Target, the ferredoxin subunit of anthranilate 1,2-dioxygenase from Bacteroidota: MENFEDDDLEWHKVPVKIDESRNYVKALHVAGKKLCLIKEGDVLSVTSSRCPHAGADLTKGWCEEGKLVCPFHRHRFNLESGKGDEPQHNFIRIYPLKKEDGDFYVGIKKSLWNKIFG

Starting binder, a nanobody (VHH): AVQLQASGGGFVQPGGSLRLSCAASGFTISIYSMGWFRQAPGKEREFVSAIYPRGSSTYYADSVKGRFTISRDNSKNTVYLQMNSLRAEDTATYYCAAASGIGGGRPRGIVYWGQGTQVTVSS

A model of the two together, with the target as the first chain:
Amino acid sequence: MENFEDDDLEWHKVPVKIDESRNYVKALHVAGKKLCLIKEGDVLSVTSSRCPHAGADLTKGWCEEGKLVCPFHRHRFNLESGKGDEPQHNFIRIYPLKKEDGDFYVGIKKSLWNKIFG
Amino acid sequence: AVQLQASGGGFVQPGGSLRLSCAASGFTISIYSMGWFRQAPGKEREFVSAIYPRGSSTYYADSVKGRFTISRDNSKNTVYLQMNSLRAEDTATYYCAAASGIGGGRPRGIVYWGQGTQVTVSS
């Protein structure tokens, strides 16, 4: 397939100014969702905000060498693949990002309701 | 203007090596997964290799595993493909692409396609 896109994404502008001068893990509220925004070095990542192990708030965690660390049980997740470290056998969702005209956008899958009626 | 410019192609004998570069302008590759694709005359474009923004994992088509290596240098806004042990069937135009992610070991949500560079493997 020549032009494979992740079907049915809506692109939502990140509603906050991105501080490019420092690293952080914080909450991002967009499209009615609480997500996790991570900046480490030159790379920005957006993930789901709930740890799959016990539902802890990942936005209260920290980043270590490309891994998001859950504050509760220190489960670790690769910020690129979303996979948990062995032996966790779990994962978190990684949301696509793009930058256009100086603004960042996060890709969020359209709901079935929006596909049918929207 | 956004561009991805692939270069480094050429003529090479079987068993030889080439290193392709893909330099981006008008945007920064640091948040994108990058991929290489190729297309031989009369064939469909096919996946070659992919790399995450941090390079934590790389992916290869079975036909190139062990011979090709993808890498990136975000500070130079460039992605590379080292091609070793080249074969006649590697003859193709090679394209780079920027994608919003990787799924199933392949680039997903391609945002930009590059212009190609020709690789010809012939004795």

The binder meets a site built from strands and loops. In CDR1, Ile31 lies against target Leu44, Leu97, Lys98 and Phe104, while its neighbors Ser30 and Tyr32 hydrogen-bond to the target backbone. In CDR2, Tyr52, Arg54 and Ser56 gather around target Glu80, and Arg54 also reaches target Glu40. Residues are numbered sequentially along each chain, not by an antibody scheme. Nothing here was tested at the bench: the structures and all effects on binding are a model's predictions.

The first variant carries R54Y in CDR2. Arg54 forms a salt bridge with target Glu40, hydrogen-bonds to its backbone, and contacts target Val43, Gly66 and Glu80. Predicted affinity is far lower than for the starting design. The variant has no reliable bound structure, but tyrosine gives up the charge pairing, and its ring may fit poorly in the loop as it stands.

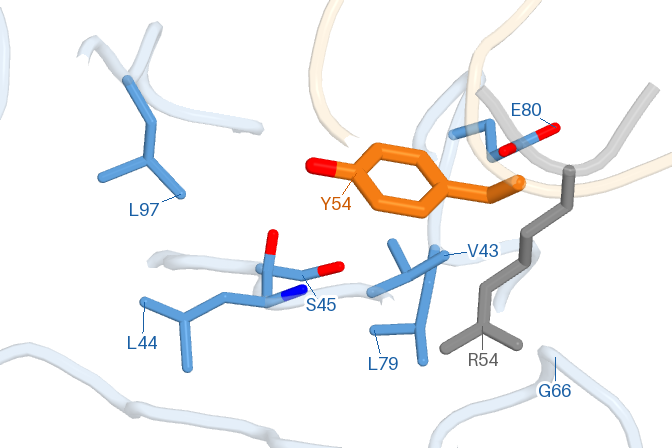
R54Y laid onto the earlier design's pose, with the old side chain in gray, the new one in orange, and target residues including Val43, Gly66 and Glu80 in blue. Only one of the repeated predictions is pictured each time, with dashes for its possible hydrogen bonds; the text counts only contacts that most of the models share.

Y52N replaces the CDR2 tyrosine that rests against target Glu80. The substitution is predicted to destabilize the complex greatly. The model cannot place this binder with confidence; possibly, with the rest of the loop unchanged, nothing makes up for the lost ring.

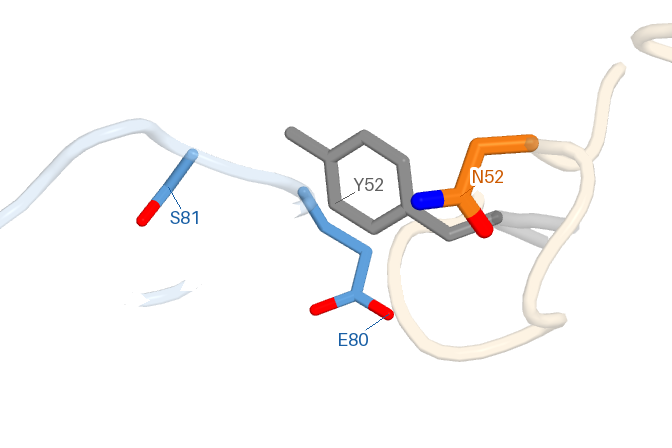
Y52N beside target Glu80 and Ser81.

In CDR1, S30K changes a serine that touches target Asp42 and hydrogen-bonds to its backbone. It is predicted to diminish binding, and the new contacts are uncertain. Although lysine might seem a natural partner for aspartate, a short hydroxyl side chain probably suits the backbone bond better than a long, flexible amine.

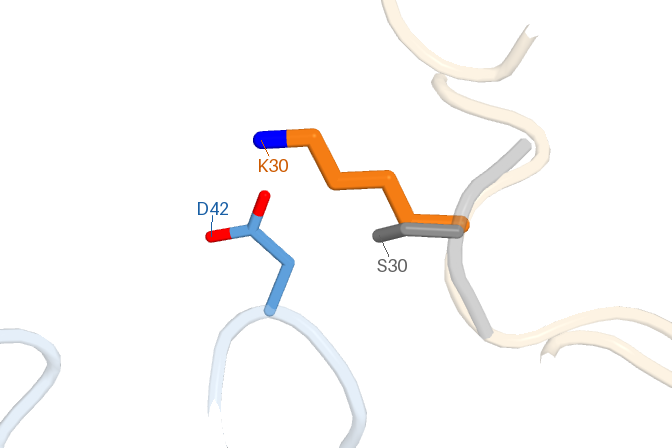
S30K next to target Asp42.

R108Y and G109Q are made together in CDR3, where Arg108 grazes target Phe4 and Gly109 lightly brushes target Phe4 and Asp6. The pair has lower predicted affinity than the starting design. No dependable arrangement emerges, and this variant alone cannot show which substitution is responsible.

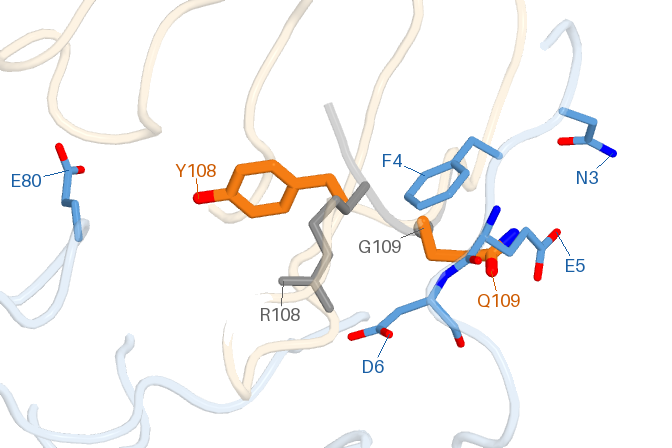
R108Y and G109Q superimposed on the earlier design's pose, near target Phe4, Glu5 and Asp6.

R54F puts phenylalanine in place of the arginine that pairs with target Glu40 and lies against target Val43, Gly66 and Glu80. This is predicted to diminish binding sharply, leaving the binder's position unresolved. The ring offers neither a charge nor a hydrogen-bond donor, so it presumably leaves the Glu40 carboxylate without a partner.

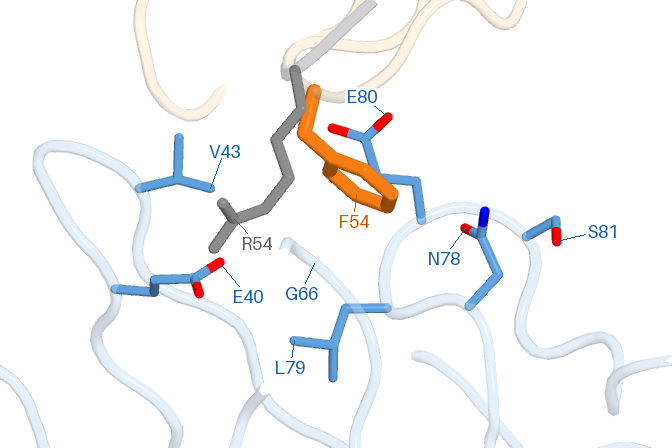
R54F laid onto the earlier design's pose, among target Glu40, Val43, Gly66 and Glu80.

The CDR3 substitution S100R enlarges a residue in marginal contact with target Trp11, Pro96 and Leu97. Predicted affinity is much lower, with no trustworthy model of the complex. A long, charged side chain is probably hard to accommodate against this largely nonpolar patch.

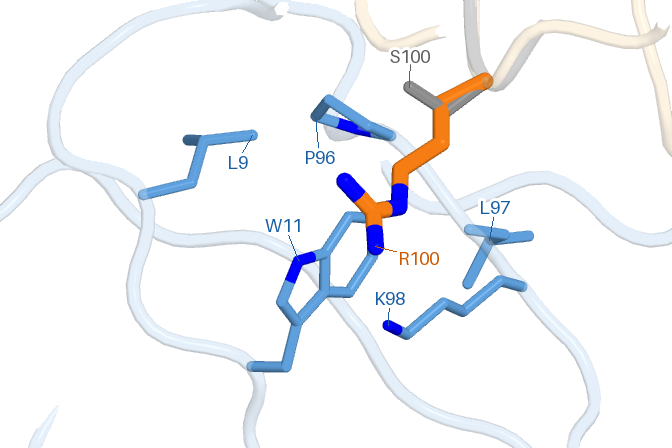
S100R overlaid on the earlier design's pose, with target Trp11, Pro96 and Leu97.

Another variant combines P53H in CDR2 with R108F in CDR3. Pro53 only skims target Val43 and Glu80, as Arg108 does target Phe4. The combination is predicted to destabilize the complex severely, and its contacts cannot be assigned. Losing proline may loosen CDR2, but that effect cannot be separated from the change in CDR3.

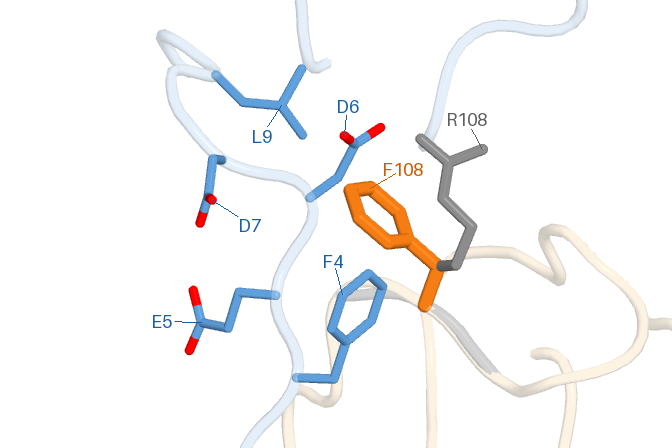
R108F laid onto the earlier design's pose, near target Phe4, Asp6, Asp7 and Leu9.

R108Y is next made alone, replacing the arginine at the edge of target Phe4. Predicted affinity is essentially unchanged, and the substitution is not kept. Tyr108 hydrogen-bonds to target Asp6 and lies against Asp6, Leu9 and Pro96, while binder Arg54 loses its packing against target Glu40. The gains and the loss may offset each other. The result also suggests that G109Q, alone or through the pairing, accounts for the decline seen with R108Y and G109Q together.

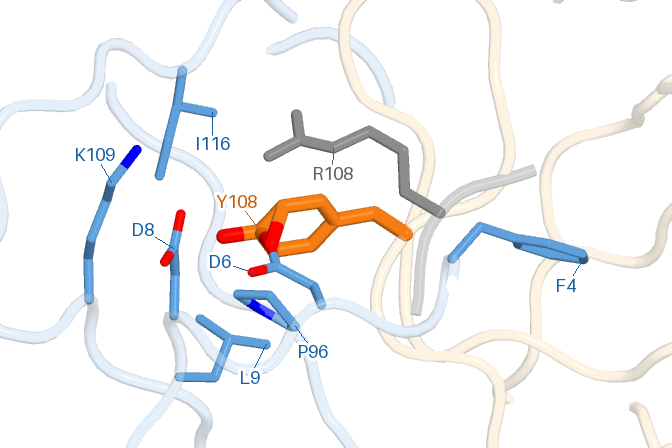
R108Y with target Phe4, Asp6, Leu9 and Pro96.

I31N alters the CDR1 residue nestled among target Leu44, Leu97, Lys98 and Phe104. The variant's predicted affinity is lower, and its placement is uncertain. The likely cost is that of burying a polar amide in a mostly hydrophobic patch, where it would shed water without finding good hydrogen-bond partners.

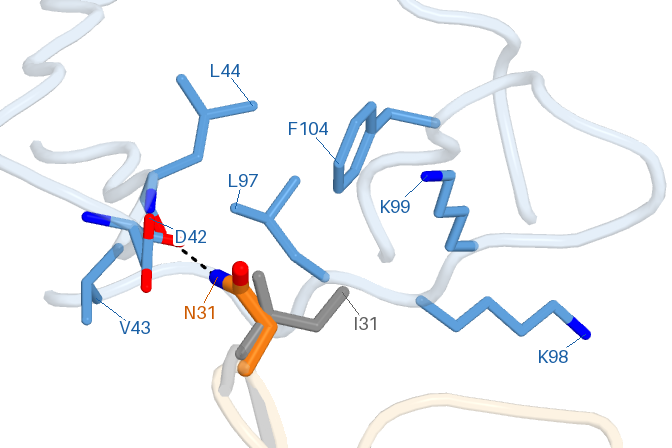
I31N among target Leu44, Leu97, Lys98 and Phe104.

S30R and Y52K introduce positive charges at the serine bonded to the backbone of target Asp42 and at the tyrosine lying on target Glu80. Together they are predicted to diminish binding greatly. No reliable geometry is available to apportion the loss, but charge complementarity does not appear to replace the original contacts.

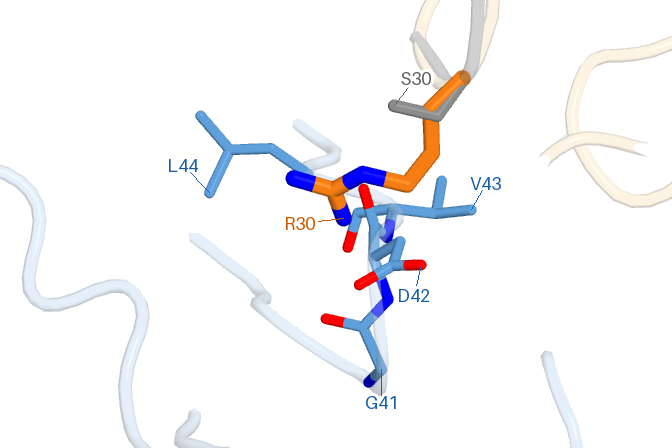
S30R superimposed on the earlier design's pose, beside target Gly41, Asp42 and Val43.

S56G is paired with I110Y. In CDR2, Ser56 hydrogen-bonds to target Glu80 through both side chain and backbone, whereas Ile110 in CDR3 has no persistent target contact. Predicted affinity is far lower, and the model settles on no clear binding mode. Removal of the hydroxyl, added flexibility in CDR2 or extra bulk in CDR3 could each contribute.

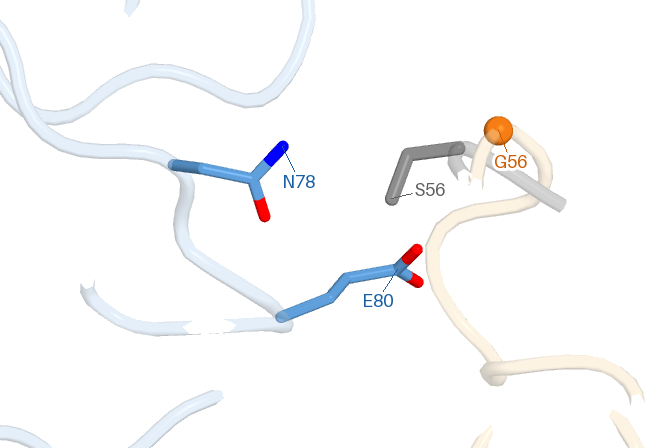
S56G laid onto the earlier design's pose, with target Asn78 and Glu80.

Y32Q and Y112F change two binder tyrosines. Tyr32 leans on target Lys98 and hydrogen-bonds to the backbone of target Lys99, a residue that Tyr112 only just reaches. The pair is predicted to destabilize the complex strongly, and the new contacts are unresolved. Tyr32 has more to lose, which makes Y32Q the likelier cause, although neither substitution is tested alone.

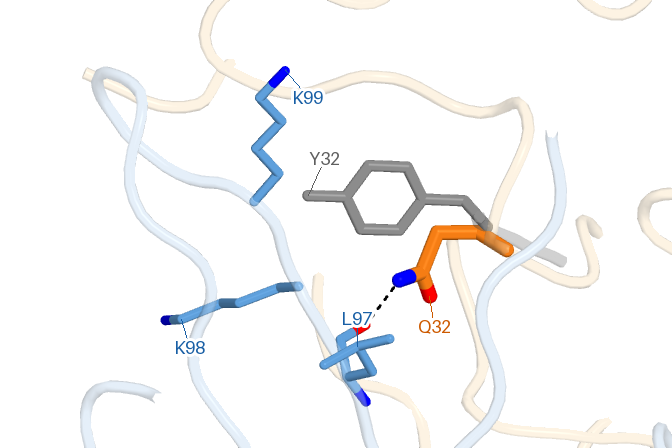
Y32Q alongside target Leu97, Lys98 and Lys99.

S30W with Y52D replaces the serine at target Asp42 and the tyrosine at target Glu80. Here predicted affinity is much lower, with no convincing bound structure. Tryptophan may be too large for the serine's position, and aspartate may be repelled by Glu80; either could explain the result.

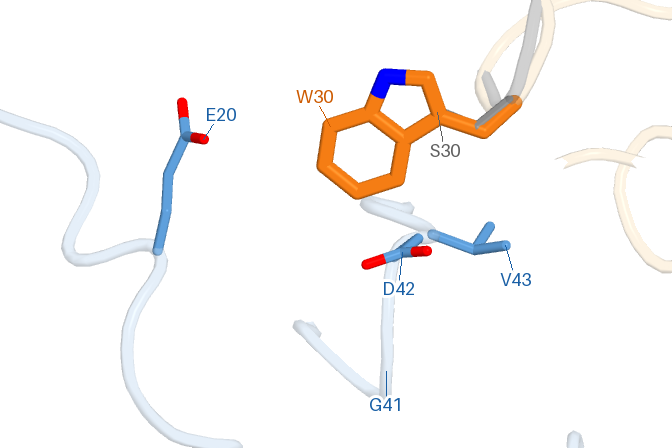
S30W overlaid on the earlier design's pose, near target Gly41, Asp42 and Val43.

G109N adds a short amide side chain to the CDR3 glycine that brushes target Phe4 and Asp6. It is predicted to boost binding greatly, and this variant replaces the start as the best design so far. Asn109 hydrogen-bonds to the backbone of target Asp7 and contacts target Leu9. Elsewhere, binder framework residues Phe37 and Arg45 now meet target Phe4, and binder Pro53 settles against target Val43. The asparagine plausibly anchors the target's N-terminal segment, at a distance that the longer glutamine may not match.

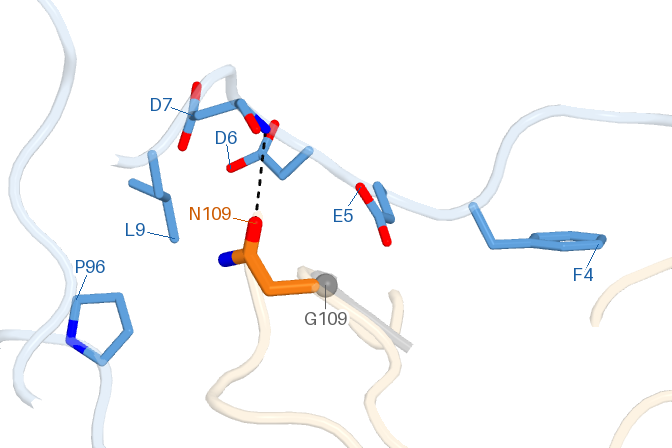
G109N with target Phe4, Asp6, Asp7 and Leu9.

With G109N carried forward, R54Y is introduced. In this background Arg54 keeps its salt bridge to target Glu40 and its contacts with target Val43, Gly66 and Glu80. Relative to the best design so far, predicted affinity is far lower, and the binder cannot be placed reliably. The added CDR3 contacts apparently do not compensate for a disturbance in CDR2.

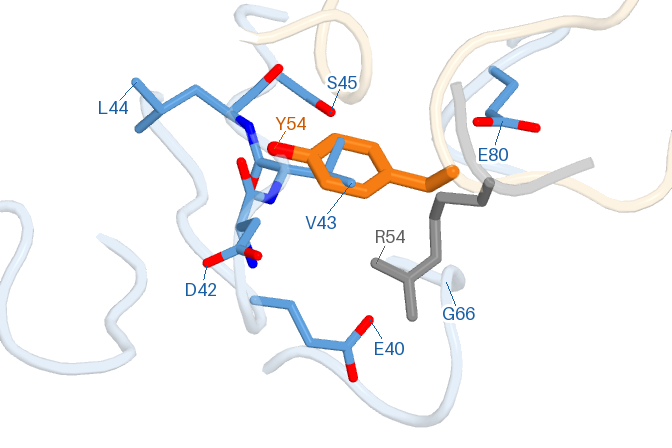
R54Y laid onto the earlier design's pose, among target Glu40, Val43, Gly66 and Glu80.

R108H, also made on the G109N design, replaces an arginine that now makes glancing contact with target Asp6. The substitution is predicted to destabilize the complex markedly and yields no well-defined structure. So faint a contact does not explain so large a loss, though arginine may offer longer-range attraction to the target's acidic N-terminal segment that a mostly neutral histidine does nothing to replace.

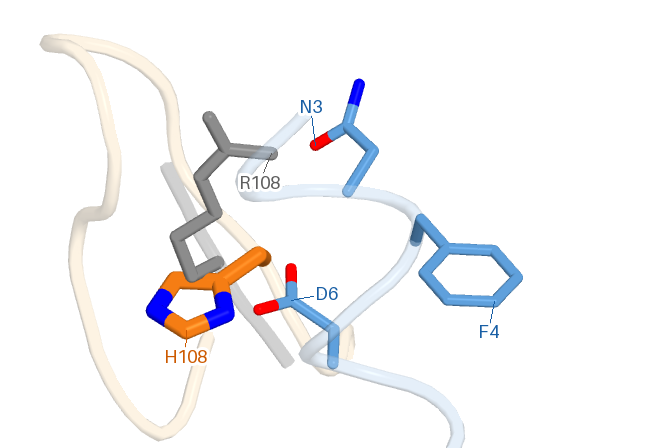
R108H near target Asn3, Phe4 and Asp6.

P53T exchanges the CDR2 proline, which sits against target Val43 in the best design so far, for threonine. It is predicted to diminish binding steeply, and the resulting contacts are unknown. Proline restricts the backbone and may hold the loop in a shape suited to the site, a reading consistent with the variant containing P53H.

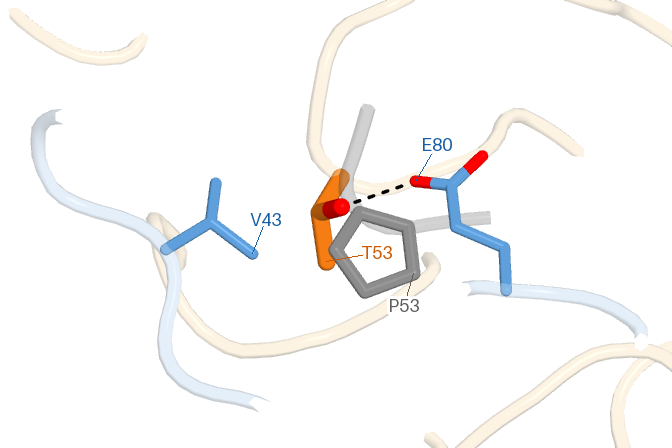
P53T beside target Val43 and Glu80.

Y52G and R54Y are made together on the G109N design. Tyr52 rests on target Glu80, while Arg54 pairs with target Glu40 and contacts target Val43, Gly66 and Glu80. The combination is predicted to stabilize the complex, and both substitutions are kept. Tyr54 hydrogen-bonds to Glu40, retains the backbone hydrogen bond to Glu80, and fits against target Glu40, Val43, Gly66, Leu79 and Glu80. Gly52 hardly reaches Glu80, but binder Pro53 now contacts that glutamate and the backbones of binder Gly55 and Ser57 hydrogen-bond to it. Binder Ser56 loses its backbone bond to Glu80, and binder Arg45 its contact with target Phe4.

Since R54Y is strongly disfavored in both backgrounds that retain Tyr52, its effect depends on Y52G. Removing the ring at position 52 may let the loop resettle around Glu80 and make room for a ring at 54. Y52G is not tested alone, so its separate effect is unknown.

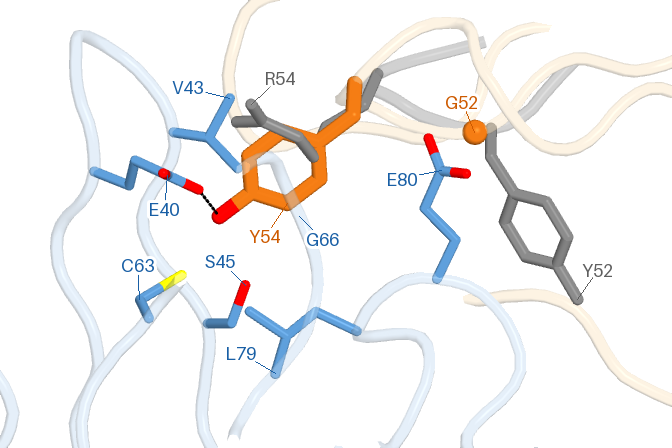
Y52G and R54Y with target Glu40, Val43, Gly66, Leu79 and Glu80.

The best design overall carries Y52G, R54Y and G109N. Its predicted affinity is far higher than that of the start, and its interface is modelled with confidence.

Final binder: AVQLQASGGGFVQPGGSLRLSCAASGFTISIYSMGWFRQAPGKEREFVSAIGPYGSSTYYADSVKGRFTISRDNSKNTVYLQMNSLRAEDTATYYCAAASGIGGGRPRNIVYWGQGTQVTVSS

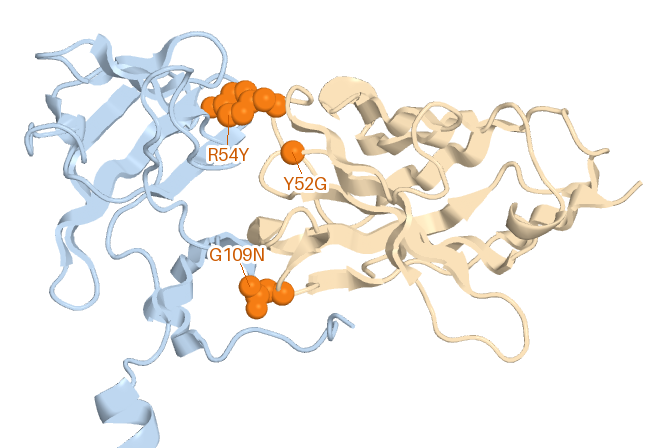
The whole final complex, with the target in pale blue, the binder in pale orange, and side chains that differ from the start as orange spheres.

Against this target, the predictions favor a binder that engages through all three CDRs. In CDR1 they favor a small hydroxyl at position 30 for the backbone of target Asp42, a hydrophobic side chain at 31 for target Leu44, Leu97 and Phe104, and probably tyrosine at 32 for target Lys98 and Lys99. In CDR2 they favor proline at 53 and glycine at 52 coupled with tyrosine at 54, whose hydroxyl can serve target Glu40, while binder Gly55, Ser56 and Ser57 surround target Glu80 with hydrogen bonds.

In CDR3, the largest predicted gain comes from asparagine at 109, bonded to target Asp7. The final model also has binder Arg106 and Arg108 in salt bridges with target Glu2 and Asp7, respectively, and binder framework Phe37 against target Phe4. The binder's small Ser100 lies on target Pro96 and pairs backbone to backbone with target Leu97.

The predictions disfavor long or bulky side chains at binder positions 30 and 100, a polar amide at 31, loss of the proline at 53, and histidine at 108. They also disfavor an aromatic ring at 54 while Tyr52 remains, and polar or charged replacements at 52 while Arg54 remains, so these two positions are best chosen together. A positive charge placed near an acidic target residue is not enough by itself: the favored side chains are those whose size and hydrogen bonding suit both the target surface and their own loop.